Fitting a nanobody to an RlpA-like barrel

How does a binder grip a surface where aromatic rings and exposed strands lie beside charged, polar loops? Covering a nonpolar patch releases water, but covering a polar group costs energy unless it finds a new partner. That is the problem at this site on an actinomycete RlpA-like double-psi beta-barrel domain-containing protein. Every structure and binding effect here is computed, not measured.

The target: MACGSTSLWAGETTWFCCGSAWGPCGSAGGGACGTCNSSAHQAAWPNASQSCWNITRPDLCGENMARRGCGSVMNVKHQCSGATVCVTVSDCGPRTQSFCGESTCCNGACRTNRVIDLTPAAFSAIGNLSSGKLPVYIYE

The starting nanobody: QVQLVESGGGLVQAEGSLRLSCLVSGDIYNVAYMGWYRQAPGKQREFVARIFGDGGINYADSVRGRFTISKDNSKKTLYLQMGSLQPEDTAVYYCRLLSDGNYWGQGTQVTVSS

Backbone model:
Amino acid sequence: MACGSTSLWAGETTWFCCGSAWGPCGSAGGGACGTCNSSAHQAAWPNASQSCWNITRPDLCGENMARRGCGSVMNVKHQCSGATVCVTVSDCGPRTQSFCGESTCCNGACRTNRVIDLTPAAFSAIGNLSSGKLPVYIYE
Amino acid sequence: QVQLVESGGGLVQAEGSLRLSCLVSGDIYNVAYMGWYRQAPGKQREFVARIFGDGGINYADSVRGRFTISKDNSKKTLYLQMGSLQPEDTAVYYCRLLSDGNYWGQGTQVTVSS
């Protein structure tokens, strides 16, 4: 399926490694959707499946995160540079208990929500891993 | 300090139209989105429509096709054009701005009579 252009959300992305409880970041590992691959363009979405309930935040600054299940395709665009990456949902996340008011915007401080984690491969396609967080628009 | 002031609410007959306005005052930085929410008596506040910083728009299913959100940056005003109004649209309508802070207006009453 082609990477979409219909607006879904705006917020911050972070990056994560697909991995197991036993080790550091690997190229492949377990996730809430079965296998995920840190070298593939994949993402963790807060409401990806029923198993996300411990990290799913239905009240994200007054918003419920819609279900977008395993295998869902999203287009993630850096707000500042316009760089994009097409990702497939393969895990639950991010953990977002206090994310309202995080301050990553192109031109200074803003209150945004941390709303998606990208694999290192996907994150690197739109920004530098050392940045940790990027301001993004998300499309489907 | 940032303030949001809604106007344009009132009493209207079913199938009628209203246009809500939300005037934003104060210094605004880094807008993530602006939007409209509503709360009917005895119900939880619900999402109606939002417009993102890139111009993308998102509607609740219950209003898609009947309501139109827009903004005029020069007037610092967010609009909600409501058409084909039904009694179930009766609620207090709130404007929201998510930017350098999370701001809400005081609300404007919309009442749709049969």
């Amino acid at each position: 399926m082609a990477c979409g252009s219909t607006s879904l959300w705006a917020g911050e992305t972070t990056w994560f490694c697909c991995g197991s409880a036993w080790g550091p970041c690997g190229s492949a590992g377990g996730g809430a959707c079965g296998t995920c691959n840190s070298s593939a363009h994949q993402a963790a979405w807060p409401n990806a499946s029923q198993s996300c309930w411990n990290i799913t935040r239905p009240d994200l600054c007054g918003e419920n995160m819609a279900r977008r299940g395993c295998g869902s395709v999203m287009n993630v665009k850096h707000q500042c540079s316009g760089a994009t990456v097409c990702v497939t949902v393969s895990d639950c996340g991010p953990r977002t208990q206090s994310f309202c008011g995080e301050s990553t915007c192109c031109n200074g401080a803003c209150r945004t929500n941390r709303v998606i984690d990208l694999t290192p491969a996907a994150f690197s396609a739109i920004g530098n891993l050392s940045s940790g967080k990027l301001p993004v628009y998300i499309y489907e | 300090q940032v303030q949001l002031v809604e106007s344009g609410g009132g009493l209207v007959q079913a199938e009628g139209s209203l246009r809500l306005s939300c005037l934003v005052s104060g210094d605004i930085y880094n807008v993530a989105y602006m939007g409209w929410y509503r709360q009917a008596p005895g119900k939880q506040r619900e999402f109606v429509a939002r417009i993102f910083g890139d111009g993308g728009i998102n509607y609740a299913d219950s209003v898609r096709g009947r309501f139109t959100i827009s903004k005029d940056n020069s007037k610092k005003t967010l609009y909600l054009q409501m058409g084909s109004l039904q009694p179930e649209d009766t609620a207090v309508y709130y404007c929201r701005l998510l930017s350098d802070g999370n701001y809400w207006g005081q609300g404007t009453q919309v009442t749709v009579s049969s």

Numbering is sequential along each chain, not by an antibody scheme. Each trial mutates the incumbent, the best nanobody so far.

Q: In the binder's CDR2, F52 rests on target S7, W9 and A10, while D54 lies against target Y137 and hydrogen-bonds to Y139. Is predicted binding lower or higher after F52->M + D54->W?

A: Much lower, so the start remains the incumbent. No reliable docking arrangement emerges, and we cannot divide the blame between the mutations.

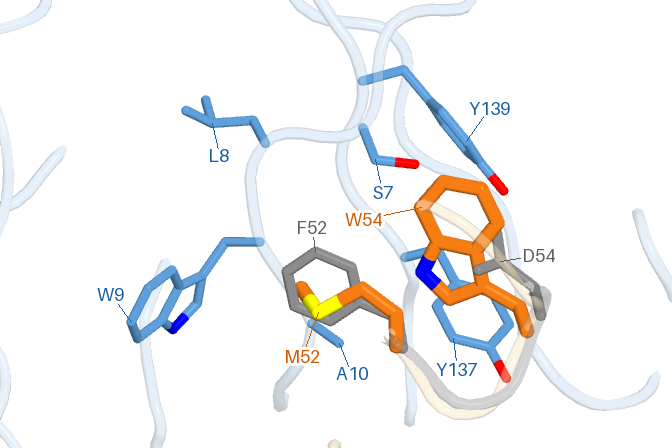
F52->M + D54->W overlaid on the earlier pose, with old side chains gray, new ones orange, and target residues including W9, Y137 and Y139 blue. Throughout, dashed lines are the polar contacts of just the one model drawn; the description keeps to bonds found in a majority of the models.

Q: G101 in CDR3 has no lasting target contact. Would G101->Y be expected to bind any differently from the incumbent?

A: No, essentially no differently, and it is dropped. The tyrosine grazes target R111, the pose shifts, and binder Y33 settles against target W9, without evident net benefit.

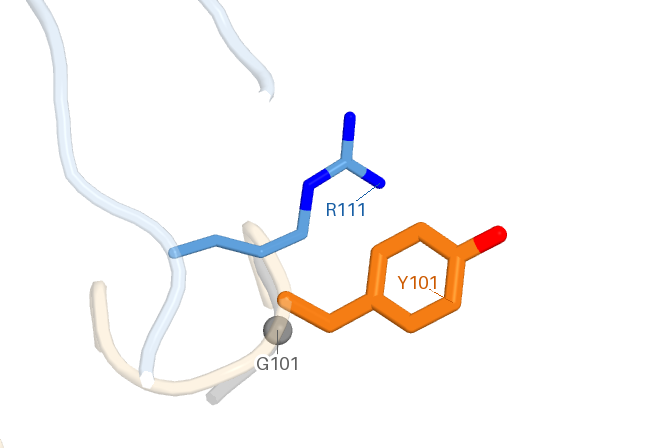
G101->Y beside target R111.

Q: L98, also in CDR3, likewise lacks a steady partner. Can L98->N + G101->R out-bind the incumbent in the prediction?

A: Yes, it can, and both mutations are kept. N98 hydrogen-bonds to target N113, and R101 lies against target R111 despite their like charges. The pose shifts, bringing binder A32 onto target A10 and the binder's S99 backbone into a hydrogen bond with N113. The new polar pairings plausibly help, though this trial isolates neither mutation.

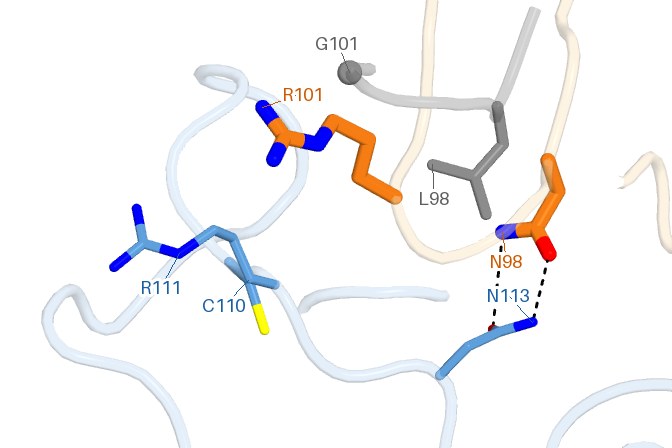
L98->N + G101->R with target C110, R111 and N113.

Q: R50 in CDR2 leans on target W9 and forms a salt bridge with target E63, while F52 covers the strand around W9. Does R50->Y + F52->V leave predicted binding intact?

A: No, it impairs it severely, and the incumbent stands. No trustworthy pose remains. Losing the charge, the broad ring at 52, or both could be responsible.

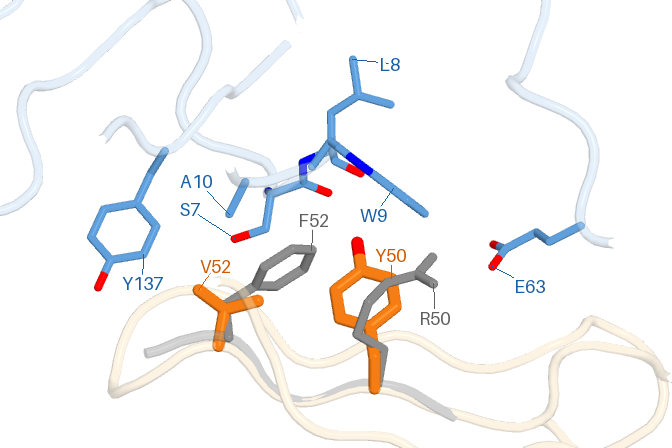
R50->Y + F52->V overlaid on the earlier pose, near target W9, A10 and E63.

Q: Binder D54 touches target Y137, makes a backbone hydrogen bond with it, and bonds to target Y139. Frankly, is D54->W alone bad news?

A: Yes, predicted binding suffers greatly, and we discard it. With no dependable pose, we can only infer that a bulky indole cannot replace a small hydrogen-bond acceptor here.

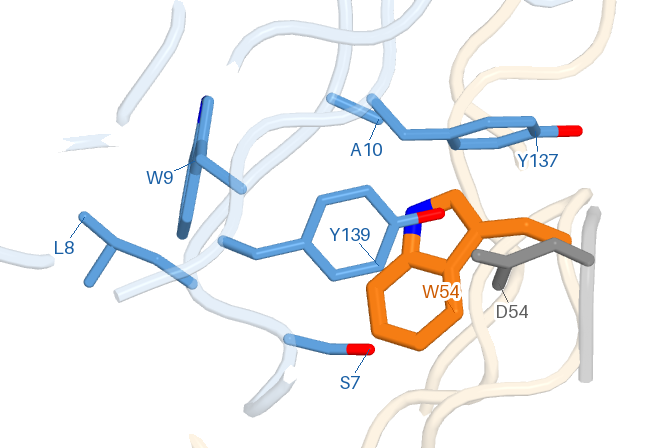
D54->W overlaid on the earlier pose, near target Y137 and Y139.

Q: A32 in CDR1 touches target A10. Plainly, does A32->N help or harm modelled binding?

A: It helps, and joins the incumbent. N32 keeps the A10 contact and adds a hydrogen bond to target Q79. The amide apparently reaches a polar partner that a methyl group cannot use.

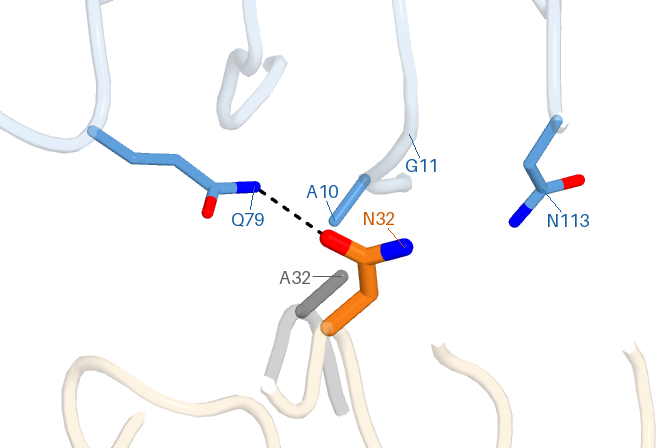
A32->N with target A10 and Q79.

Q: With N32 now engaging target A10 and Q79, is predicted binding lower or higher after N32->D?

A: Far lower, so N32 stays. Aspartate loses the Q79 bond and only brushes target A10, R111 and N113. Its shape is similar, but it cannot donate a side-chain hydrogen bond and is costlier to strip of water, which may explain the loss.

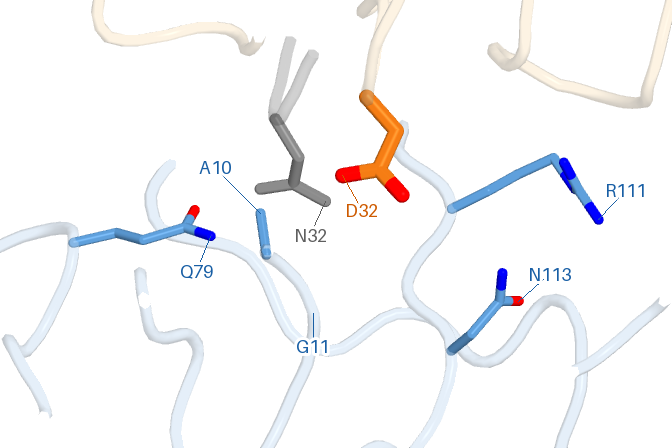
N32->D with target A10, Q79, R111 and N113.

Q: Binder N98 hydrogen-bonds to target N113. Would the reversion N98->L bind any differently from the incumbent?

A: Yes, far more weakly by prediction, so N98 stays. Leucine contacts N113 but its side chain cannot hydrogen-bond. This isolates position 98 and suggests that polar pairing matters more there than touch alone.

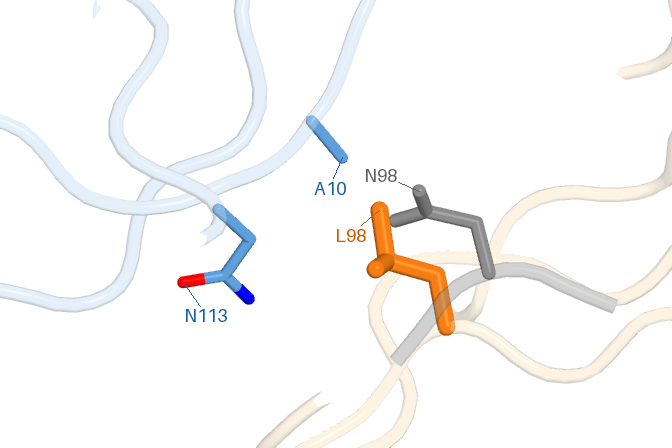
N98->L with target A10 and N113.

Q: Binder R50 still meets target W9 and E63. Can R50->L out-bind the incumbent?

A: No, it is predicted to fall far short and is dropped. Leucine keeps the W9 contact but forfeits the salt bridge. The pose shifts: binder N32 leaves target A10, and binder N58 moves its hydrogen bond from the target's S7 backbone to that of L8. Arginine's charge probably helps position the whole interface.

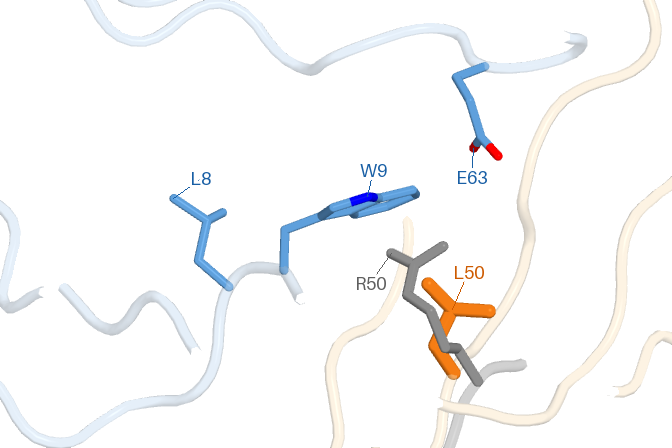
R50->L with target L8, W9 and E63.

Q: Y33 in CDR1 sits against target W9. Does Y33->F leave computed binding intact?

A: Yes, and it improves it, so F33 is carried forward. The ring still meets W9, and the contacts alone do not explain the gain. Tyrosine's initial bond to target E63 is already gone in the incumbent, so shedding an unpartnered hydroxyl may help.

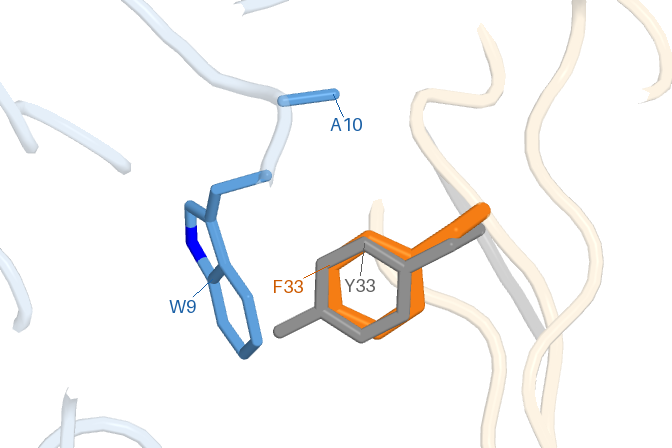
Y33->F with target W9 and A10.

Q: Binder F52 now spans target S7, L8, W9 and A10. Is F52->E bad news for binding?

A: Yes, predicted binding drops sharply, and F52 stays. No convincing pose is found. A charged carboxylate is probably a poor substitute for a flat, nonpolar face on this stretch.

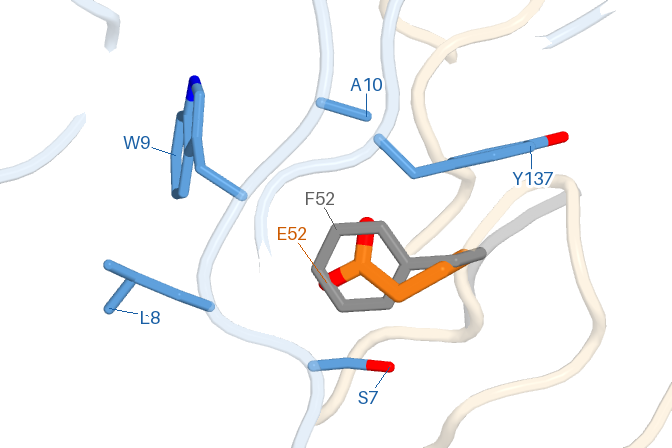
F52->E overlaid on the earlier pose, along target S7 through A10.

Q: Binder D54 engages target Y137 and Y139, while R96 in CDR3 bonds to the target's C61 backbone and forms a salt bridge with E63. Does D54->M + R96->H help or harm?

A: It greatly harms predicted binding and is rejected. There is no reliable pose to inspect. The earlier tryptophan result makes losing D54 a suspect, but histidine may contribute too.

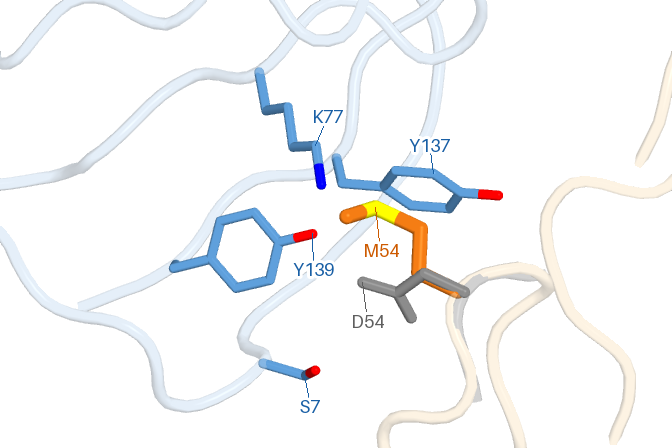
D54->M overlaid on the earlier pose, near target Y137 and Y139.

Q: S99 in CDR3 hydrogen-bonds through its backbone to target N113. Is modelled binding lower or higher after S99->H?

A: Neither; it is essentially the same, and serine stays. Histidine preserves the bond, presumably because a backbone interaction asks little of the side chain.

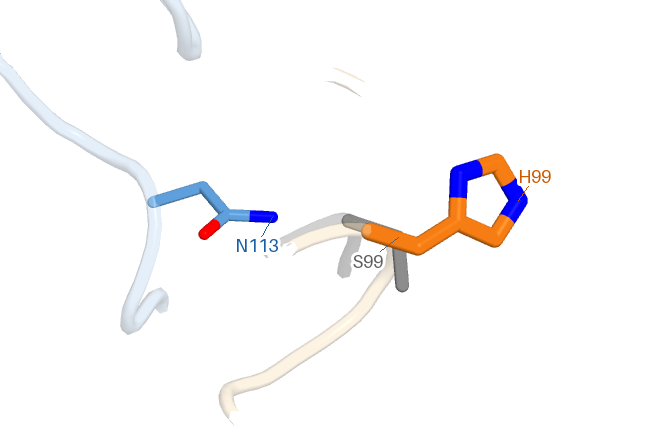
S99->H beside target N113.

Q: Consider binder R50 again, against target W9 and paired with E63. Would R50->Y alone change binding?

A: Yes, it is predicted to bind far more weakly, with no credible pose, and R50 stays. Like leucine, tyrosine lacks the positive charge, again suggesting that the salt bridge matters.

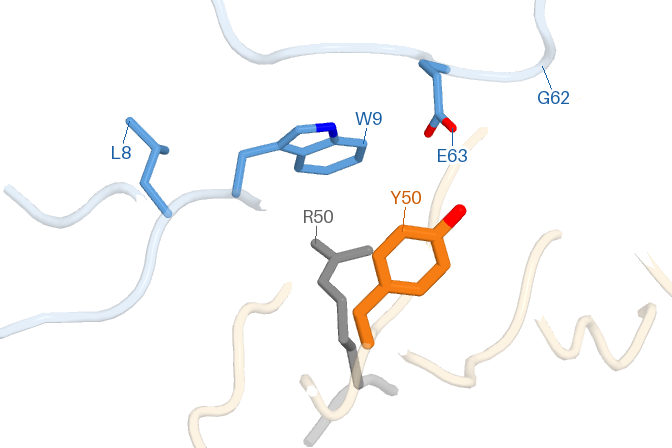
R50->Y overlaid on the earlier pose, near target W9 and E63.

Q: Binder R96 also pairs with target E63, besides bonding to the C61 backbone. Can R96->L out-bind the incumbent?

A: No, it ties in the prediction, so R96 stays. Leucine makes no lasting contact, while binder N30 gains a hydrogen bond to target Q79 and binder D100 settles against target R111. These may compensate, or this salt bridge may simply contribute little.

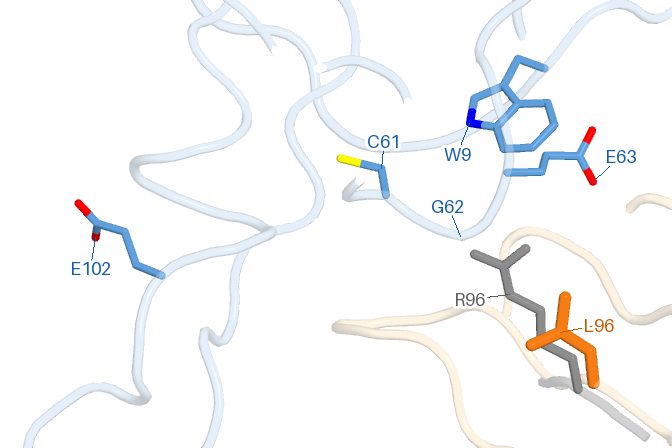
R96->L with target C61, G62 and E63.

The best design carries A32->N + Y33->F + L98->N + G101->R. It is predicted to bind far better than the start, with a confidently modelled interface.

Its sequence: QVQLVESGGGLVQAEGSLRLSCLVSGDIYNVNFMGWYRQAPGKQREFVARIFGDGGINYADSVRGRFTISKDNSKKTLYLQMGSLQPEDTAVYYCRLNSDRNYWGQGTQVTVSS

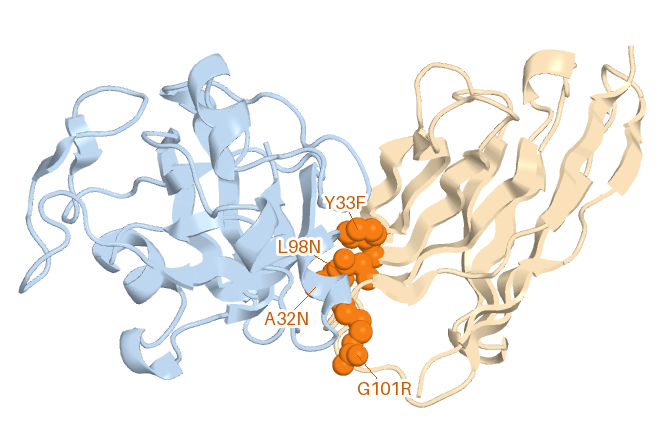
The final complex, with the target pale blue, the binder pale orange, and side chains that differ from the start as orange spheres.

What, then, does this target want? The predictions favor nonpolar rings at binder positions 33 and 52 around target W9, and arginine at 50 to touch that tryptophan while pairing with target E63. Binder framework Y37 also bonds to E63, though it is never varied. Around this core they favor compact hydrogen-bonding side chains: asparagine at 32 for target Q79, asparagine at 98 for target N113, and aspartate at 54 for target Y137 and Y139.

They disfavor acids at binder positions 32 and 52, leucine or tyrosine at 50, tryptophan at 54, and leucine at 98. They tolerate leucine at 96 and histidine at 99, while the separate value of binder R101 remains unknown. Even two salt bridges to the same glutamate need not be equally important: in these predictions, the arginine at 96 can be replaced, while the one at 50 is worth protecting.